The starting design was a nanobody (VHH) directed at a PepSY domain-containing protein from Methyloceanibacter, and it had no convincing placement on that target. All structures and effects on binding described here were computed, and none was measured.

Target sequence: MRILITAFALMFAMTTASFATDEALTEEQVEGVQTAIKAMGCTVEDTDIEMEKSGYEAEDVVCEDDVQYDVYLDKDFKVTNKVKED

Starting nanobody: QVQLQESGGGLVQAGGSLRLSCAASGITISGNQLAWYRQTPGKQRERIAIILVDGKTLYVDSVKGRFTISRDDAKNTMYLQMNSLIPEDTAVYYCNLVRIANFEEDDFWGRGTQVTVSS

In silico complex, binder last:
Amino acid sequence: MRILITAFALMFAMTTASFATDEALTEEQVEGVQTAIKAMGCTVEDTDIEMEKSGYEAEDVVCEDDVQYDVYLDKDFKVTNKVKED
Amino acid sequence: QVQLQESGGGLVQAGGSLRLSCAASGITISGNQLAWYRQTPGKQRERIAIILVDGKTLYVDSVKGRFTISRDDAKNTMYLQMNSLIPEDTAVYYCNLVRIANFEEDDFWGRGTQVTVSS
């Protein structure tokens, strides 16, 4: 029955797509990033922290000069790069 | 000159305990991020325990419930209490201090101390 073959293929395709989303940050990961950003004399919203392949990115980080930065951290919460936003 | 000095390593039987110390000089540990790493030959150095700047402690799963990181600011020393040791804990253990201040970050390491767990 041709209908059974197409239904099986559709179910197979659905299962391969359902787990591709990266996980939300844990509270410990957010706290690790937040404490590093605060130690820099800056602030960032929890929702502006994203998981990256090799660590974290904190977007729209605001520092005492009122300049915004994108701040990158490794998995050990060490800052690896800071990029001034235009 | 900043120096971190580990001590307390050695040979211990499986199931035993060790307490590692990391004495800092030339910098205060207060207000800084502190961590213990370990490394086996041929592998990358792994962070196993950390004290965040706000004082919260985090551990990797392989040591949770067995290892405890702590610090004594009056002695300028951090510690790793290692209980229920297994042969897989055999490694060189390094202490690490990260100072973050106003867009500057300084990363300091000890020389390491060997821990060997025999079965």

Residues are numbered sequentially along each chain, without an antibody numbering scheme. Every swap was made in the binder, and each trial was compared with the parent, the best design up to that point.

## Trial 1: position 54

With D54K in CDR2, the binder was predicted to bind the target less well. The swap reversed a charge, but neither version settled into a reliable position, so no contact could explain the decline. The starting design remained the parent.

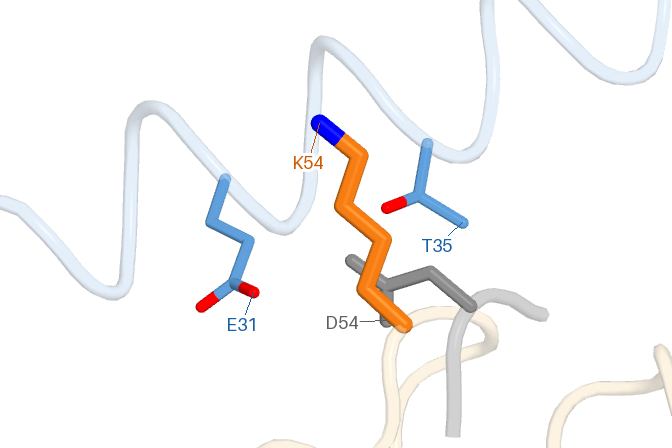
D54K near target E31 and T35, with the old side chain in gray, the new one in orange and the target's residues in blue. Throughout, dashed lines are the polar contacts of just the one model drawn; the text counts only contacts that most of the models share.

## Trial 2: positions 54 and 100

In the D54N/I100F variant, predicted recognition of the target was far better. A defined complex emerged against a target helix. In CDR2, N54 hydrogen-bonded to the target's E31 and rested on T35, while in CDR3, F100 lay against the target's A36, A39 and M40.

An amide can donate a hydrogen bond to a glutamate that aspartate would repel, and an aromatic ring can cover the shallow nonpolar surface that alanines leave on a helix. Either or both may have mattered. The pair was carried forward as the new parent.

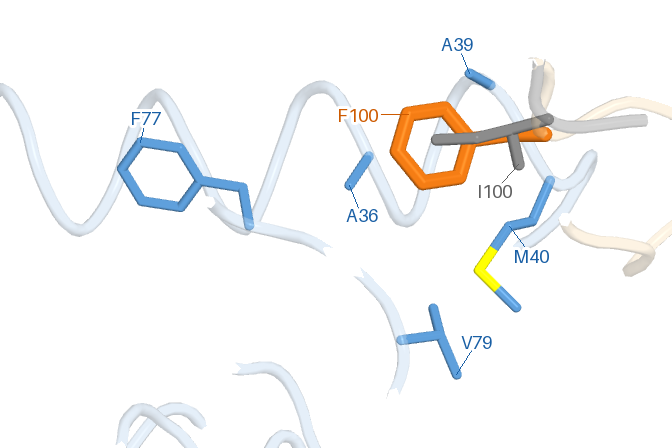
I100F beside target A36, A39, M40, F77 and V79.

## Trial 3: positions 56 and 103

Applied to this parent, K56T/F103D was predicted to be highly detrimental to binding. The complex lost its definition. K56 in CDR2 had formed a salt bridge with the target's E31, which threonine cannot do. F103 in CDR3 had nestled among the target's M40, C42, C63, Y69, V71 and K82, with its backbone hydrogen-bonded to M40 and K82. A carboxylate would be costly to bury in that largely hydrophobic pocket, though the two losses could not be separated.

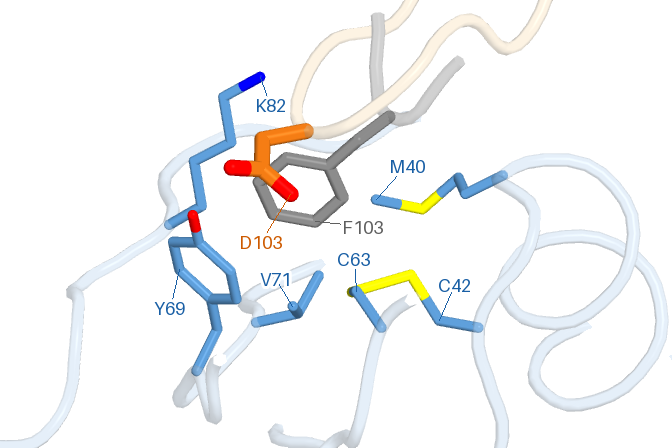
F103D, laid onto the parent's pose, among target M40, C42, C63, Y69, V71 and K82.

## Trial 4: position 52

In modelled binding, the L52E variant was severely impaired. L52 in CDR2 had lain against the target's E31, G32 and F77, and with glutamate no dependable placement remained. The swap probably both removed a nonpolar partner for F77 and brought a like charge close to E31.

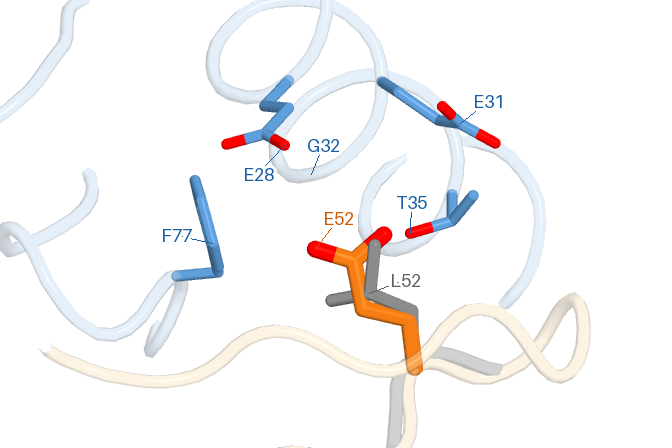
L52E, laid onto the parent's pose, near target E31, G32, T35 and F77.

## Trial 5: positions 101 and 105

Following A101S/E105K in CDR3, predicted affinity fell steeply. The binder no longer docked convincingly, although A101 had only grazed the target's A39, and E105 its K78 and V79. Lysine may have been repelled by the target's K78, or serine may have disturbed the loop, but such light contacts did not explain so large a loss.

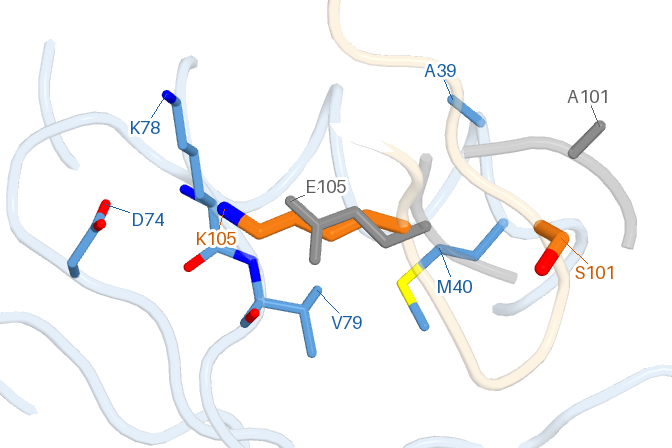
E105K and A101S, laid onto the parent's pose, near target A39, M40, K78 and V79.

## Trial 6: positions 98 and 104

Once V98A/E104R was made in CDR3, the modelled interaction was badly undermined. A98 still leaned on the target's K78, as valine had. E104 had brushed the target's K82, whereas R104 found no lasting partner. A smaller nonpolar surface and a charge reversal near lysine were both possible costs, but the contacts changed too little to settle the matter.

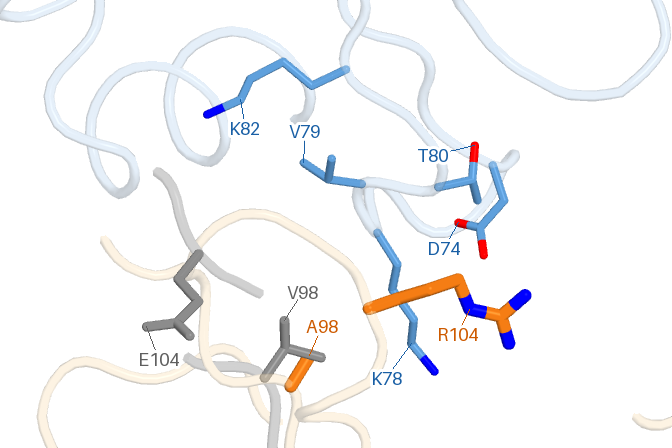
V98A and E104R near target D74, K78, V79 and K82.

## Trial 7: positions 98 and 103

With V98K/F103V in place, the binder was expected to bind far more weakly. No well-defined complex survived. Lysine at 98 put a positive charge where valine had met the target's K78. Valine at 103 remained hydrophobic but was probably too short to span the target pocket from M40 to Y69 and V71. Either change could have been responsible.

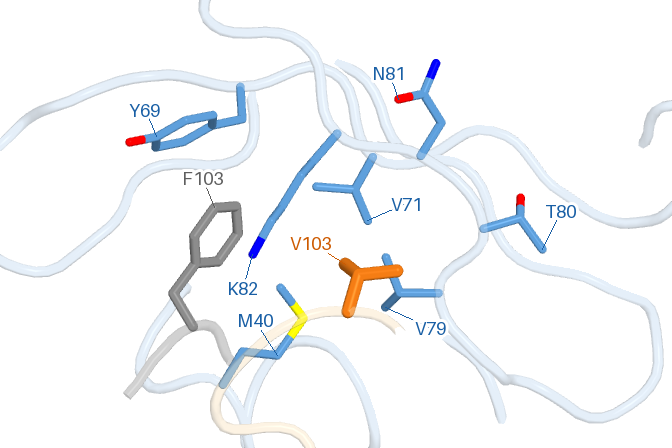
F103V, laid onto the parent's pose, near target M40, Y69, V71 and K82.

## Trial 8: positions 50 and 103

In the I50R/F103I variant, computed recognition was much poorer. The placement again became uncertain. I50 in CDR2 had lightly touched the target's D76 and F77, and arginine may have been too long there despite the nearby acid. Isoleucine at 103 lacked the broad, flat ring that had occupied the pocket. Neither swap could be blamed alone.

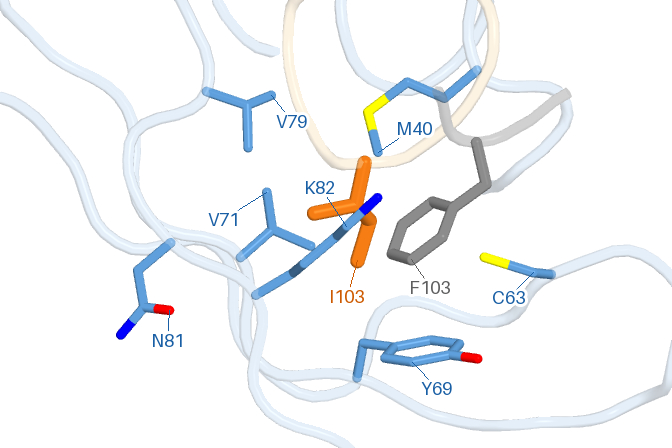
F103I, laid onto the parent's pose, near target M40, C63, Y69, V71 and K82.

## Trial 9: position 105

Applied alone, E105Q was predicted to benefit binding. Glutamate had only skimmed the target's K78 and V79, but glutamine settled against both and hydrogen-bonded to the V79 backbone. The two side chains have similar reach, and only the amide can donate a hydrogen bond. That ability probably counted for more than an opposite charge near K78, with which E105 had formed no salt bridge. This variant, retaining N54 and F100, became the parent.

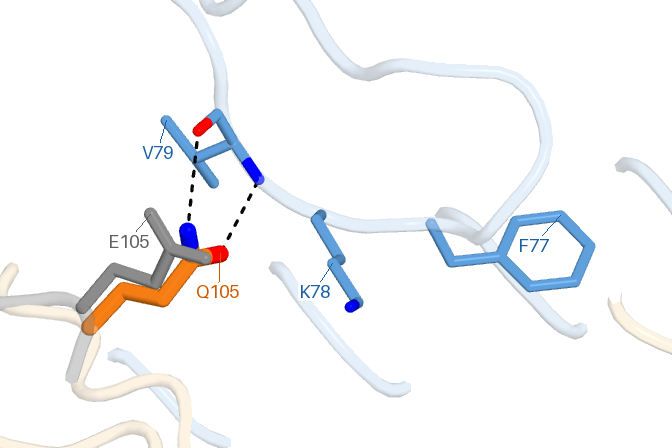
E105Q beside target F77, K78 and V79.

## Trial 10: positions 100 and 102

The F100V/N102H variant was strongly impaired in predicted binding. V100 still met the target's A39 and M40 but no longer reached A36, while H102 grazed M40 much as asparagine had. The binder's F103 also lost its backbone hydrogen bond to the target's M40 and its contact with V71. A new hydrogen bond from binder N54 to target T35 did not compensate. The ring at 100 may have helped seat F103, although histidine could also have shifted the loop.

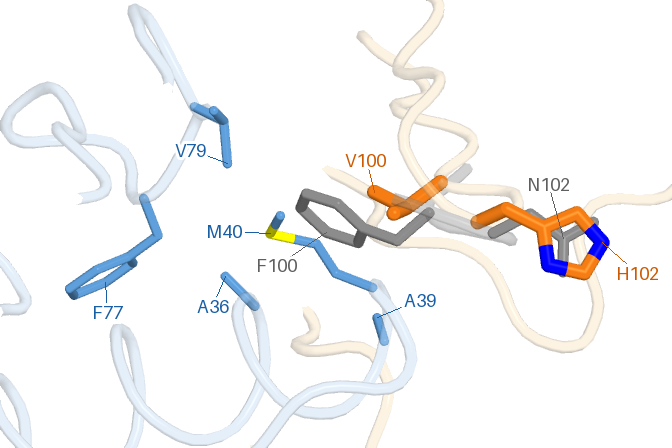
F100V and N102H near target A36, A39 and M40.

## Trial 11: positions 96 and 105

Relative to the parent, expected affinity dropped sharply after N96Q/Q105D. The binder lost its settled position. N96 in CDR3 had hydrogen-bonded to the target's K78, and Q105 to the backbone of neighbouring V79. One swap lengthened an amide and the other replaced an amide with a shorter acid, so both bonds to this target loop were plausibly disturbed.

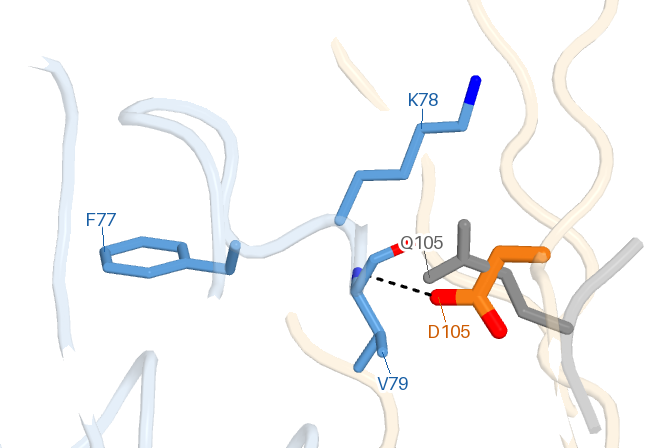
Q105D beside target F77, K78 and V79.

## Trial 12: positions 54 and 105

Once N54Y/Q105E was introduced, the predicted interaction was greatly weakened. No reliable complex formed. Restoring glutamate surrendered the gain at the target's V79, but the design from trial 2 had docked with that same glutamate and differed only at 54. Tyrosine was therefore the likely cause of the lost placement, perhaps being too bulky for the spot N54 had occupied beside the target's E31 and T35.

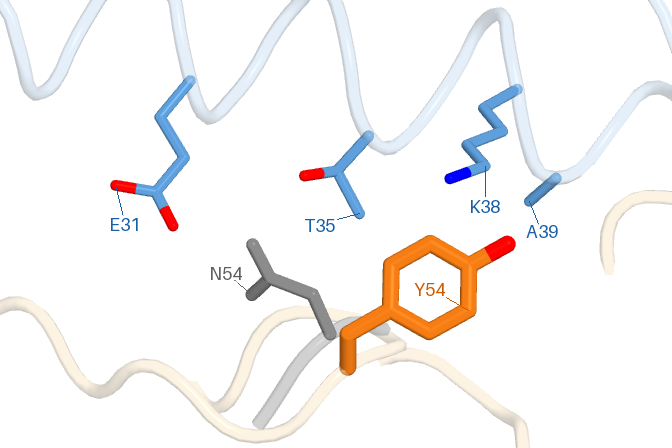
N54Y near target E31, T35, K38 and A39.

## Trial 13: position 52

With L52M, the model suggested that the binder bound less well. Methionine kept the contacts with the target's E31 and F77 but lost G32, and a hydrogen bond gained between binder N54 and target T35 did not offset this. Branched leucine probably fitted the flat patch at the glycine better than a flexible, unbranched chain did.

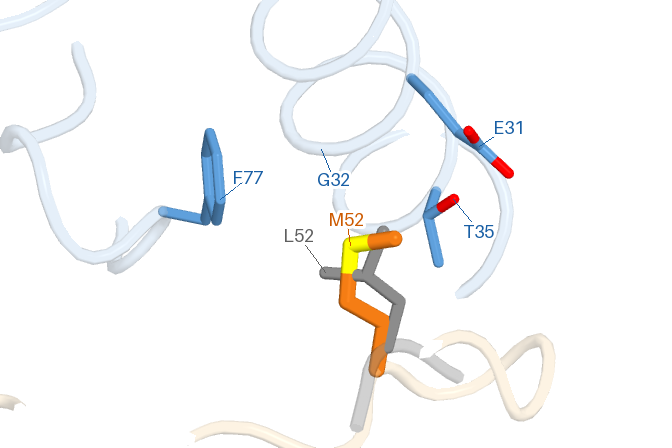
L52M beside target E31, G32, T35 and F77.

## Trial 14: position 96

In the N96Q variant, modelled recognition was far poorer. Glutamine only brushed the target's K78, to which asparagine had hydrogen-bonded. Other binder residues lost contacts too: Q33 its hydrogen bond to the target's D76 backbone, Y37 its hydrogen bond to K78, and D107 its close packing against K78. An extra methylene apparently upset the whole polar network around this loop, and it could account for much of the decline in trial 11.

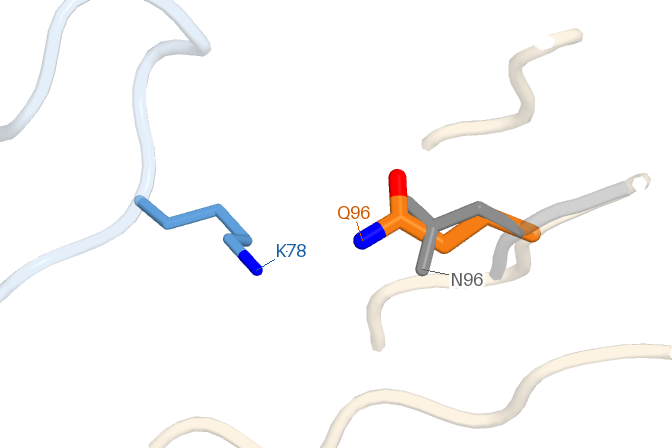
N96Q beside target K78.

## Trial 15: position 102

N102D was predicted to be roughly neutral for binding. Both side chains made only glancing contact with the target's M40, so this position probably tolerated a charge of similar shape because it contributed little to the interface. The parent was kept.

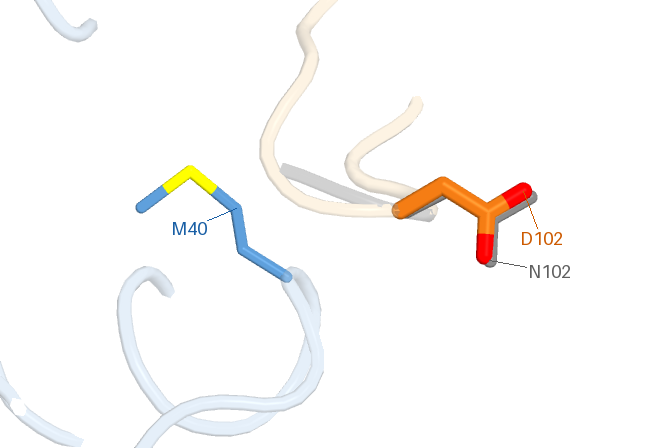
N102D beside target M40.

## Trial 16: position 52

Computed binding of the L52Y variant was heavily impaired. The binder had no clear resting place on the target. Tyrosine was probably too large for the space leucine had filled against the target's E31, G32 and F77. Together with the glutamate and methionine variants, this suggested a site selective for shape as well as nonpolar character.

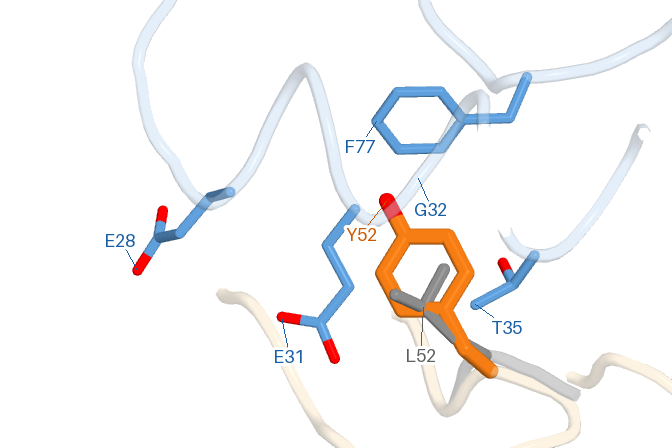
L52Y, laid onto the parent's pose, near target E31, G32, T35 and F77.

## Trial 17: positions 103 and 107

Following F103A/D107Y, predicted affinity decreased greatly. The complex again became ill-defined. Alanine would leave the target's hydrophobic pocket nearly empty, and tyrosine could not reproduce the salt bridge between D107 in CDR3 and the target's K78. Their separate costs were unresolved.

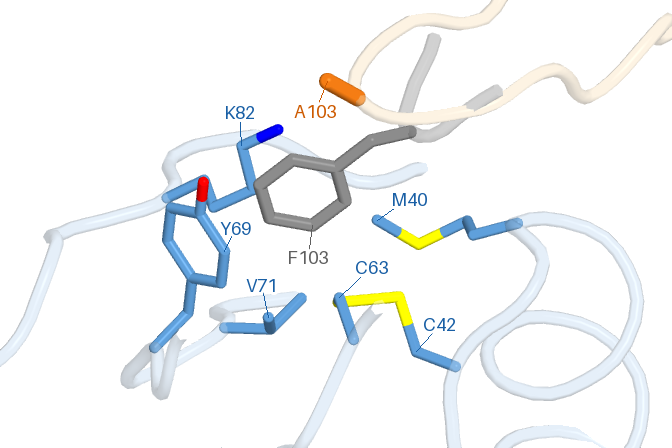
F103A among target M40, C42, C63, Y69, V71 and K82.

## Trial 18: position 54

Once N54Q was made, the computed interaction was weakened. Glutamine still rested on the target's T35 but lost the hydrogen bond to E31. As at position 96, the same amide on a longer side chain seemed to miss its partner.

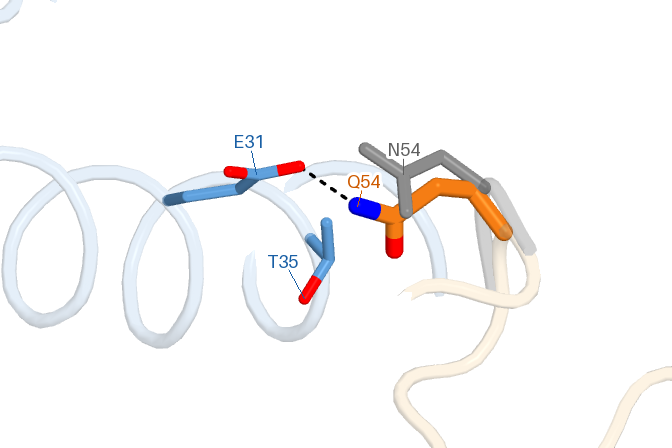
N54Q beside target E31 and T35.

## The best design and the target's preferences

The best design came from trial 9 and carried D54N/I100F/E105Q. It had a confidently modelled interface and was predicted to bind far better than the starting nanobody.

Final nanobody: QVQLQESGGGLVQAGGSLRLSCAASGITISGNQLAWYRQTPGKQRERIAIILVNGKTLYVDSVKGRFTISRDDAKNTMYLQMNSLIPEDTAVYYCNLVRFANFEQDDFWGRGTQVTVSS

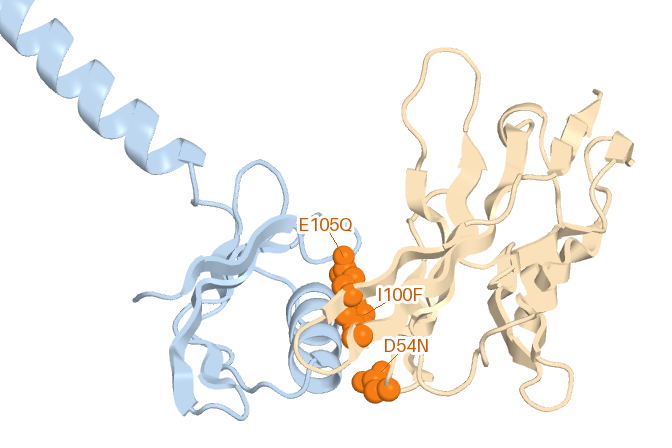
The final complex, with the target in pale blue, the binder in pale orange and the side chains that differ from the start as orange spheres.

The predictions favored aromatic side chains at binder positions 100 and 103, with F100 covering the target's A36, A39 and M40, and F103 filling the pocket lined by M40, C42, C63, Y69 and V71. Every variant that replaced either ring fared far worse, although each also carried a second swap. Around the target's E31, they favored leucine at 52 and a short neutral amide at 54, with K56 supplying a salt bridge.

At the target loop from K75 to V79, the predictions favored precisely placed polar groups. The binder's N96, Y37 and D107 converged on K78, its Q33 and R47 engaged D76, and glutamine at 105 reached the V79 backbone. Position 102 accepted either asparagine or aspartate. The predictions argued against charge or aromatic bulk at 52, longer or bulkier side chains at 54, a longer amide at 96 and an acid at 105. More tentatively, they disfavored shrinking the phenylalanines, giving up the salt bridges, or adding positive charge near the target's K78 and K82.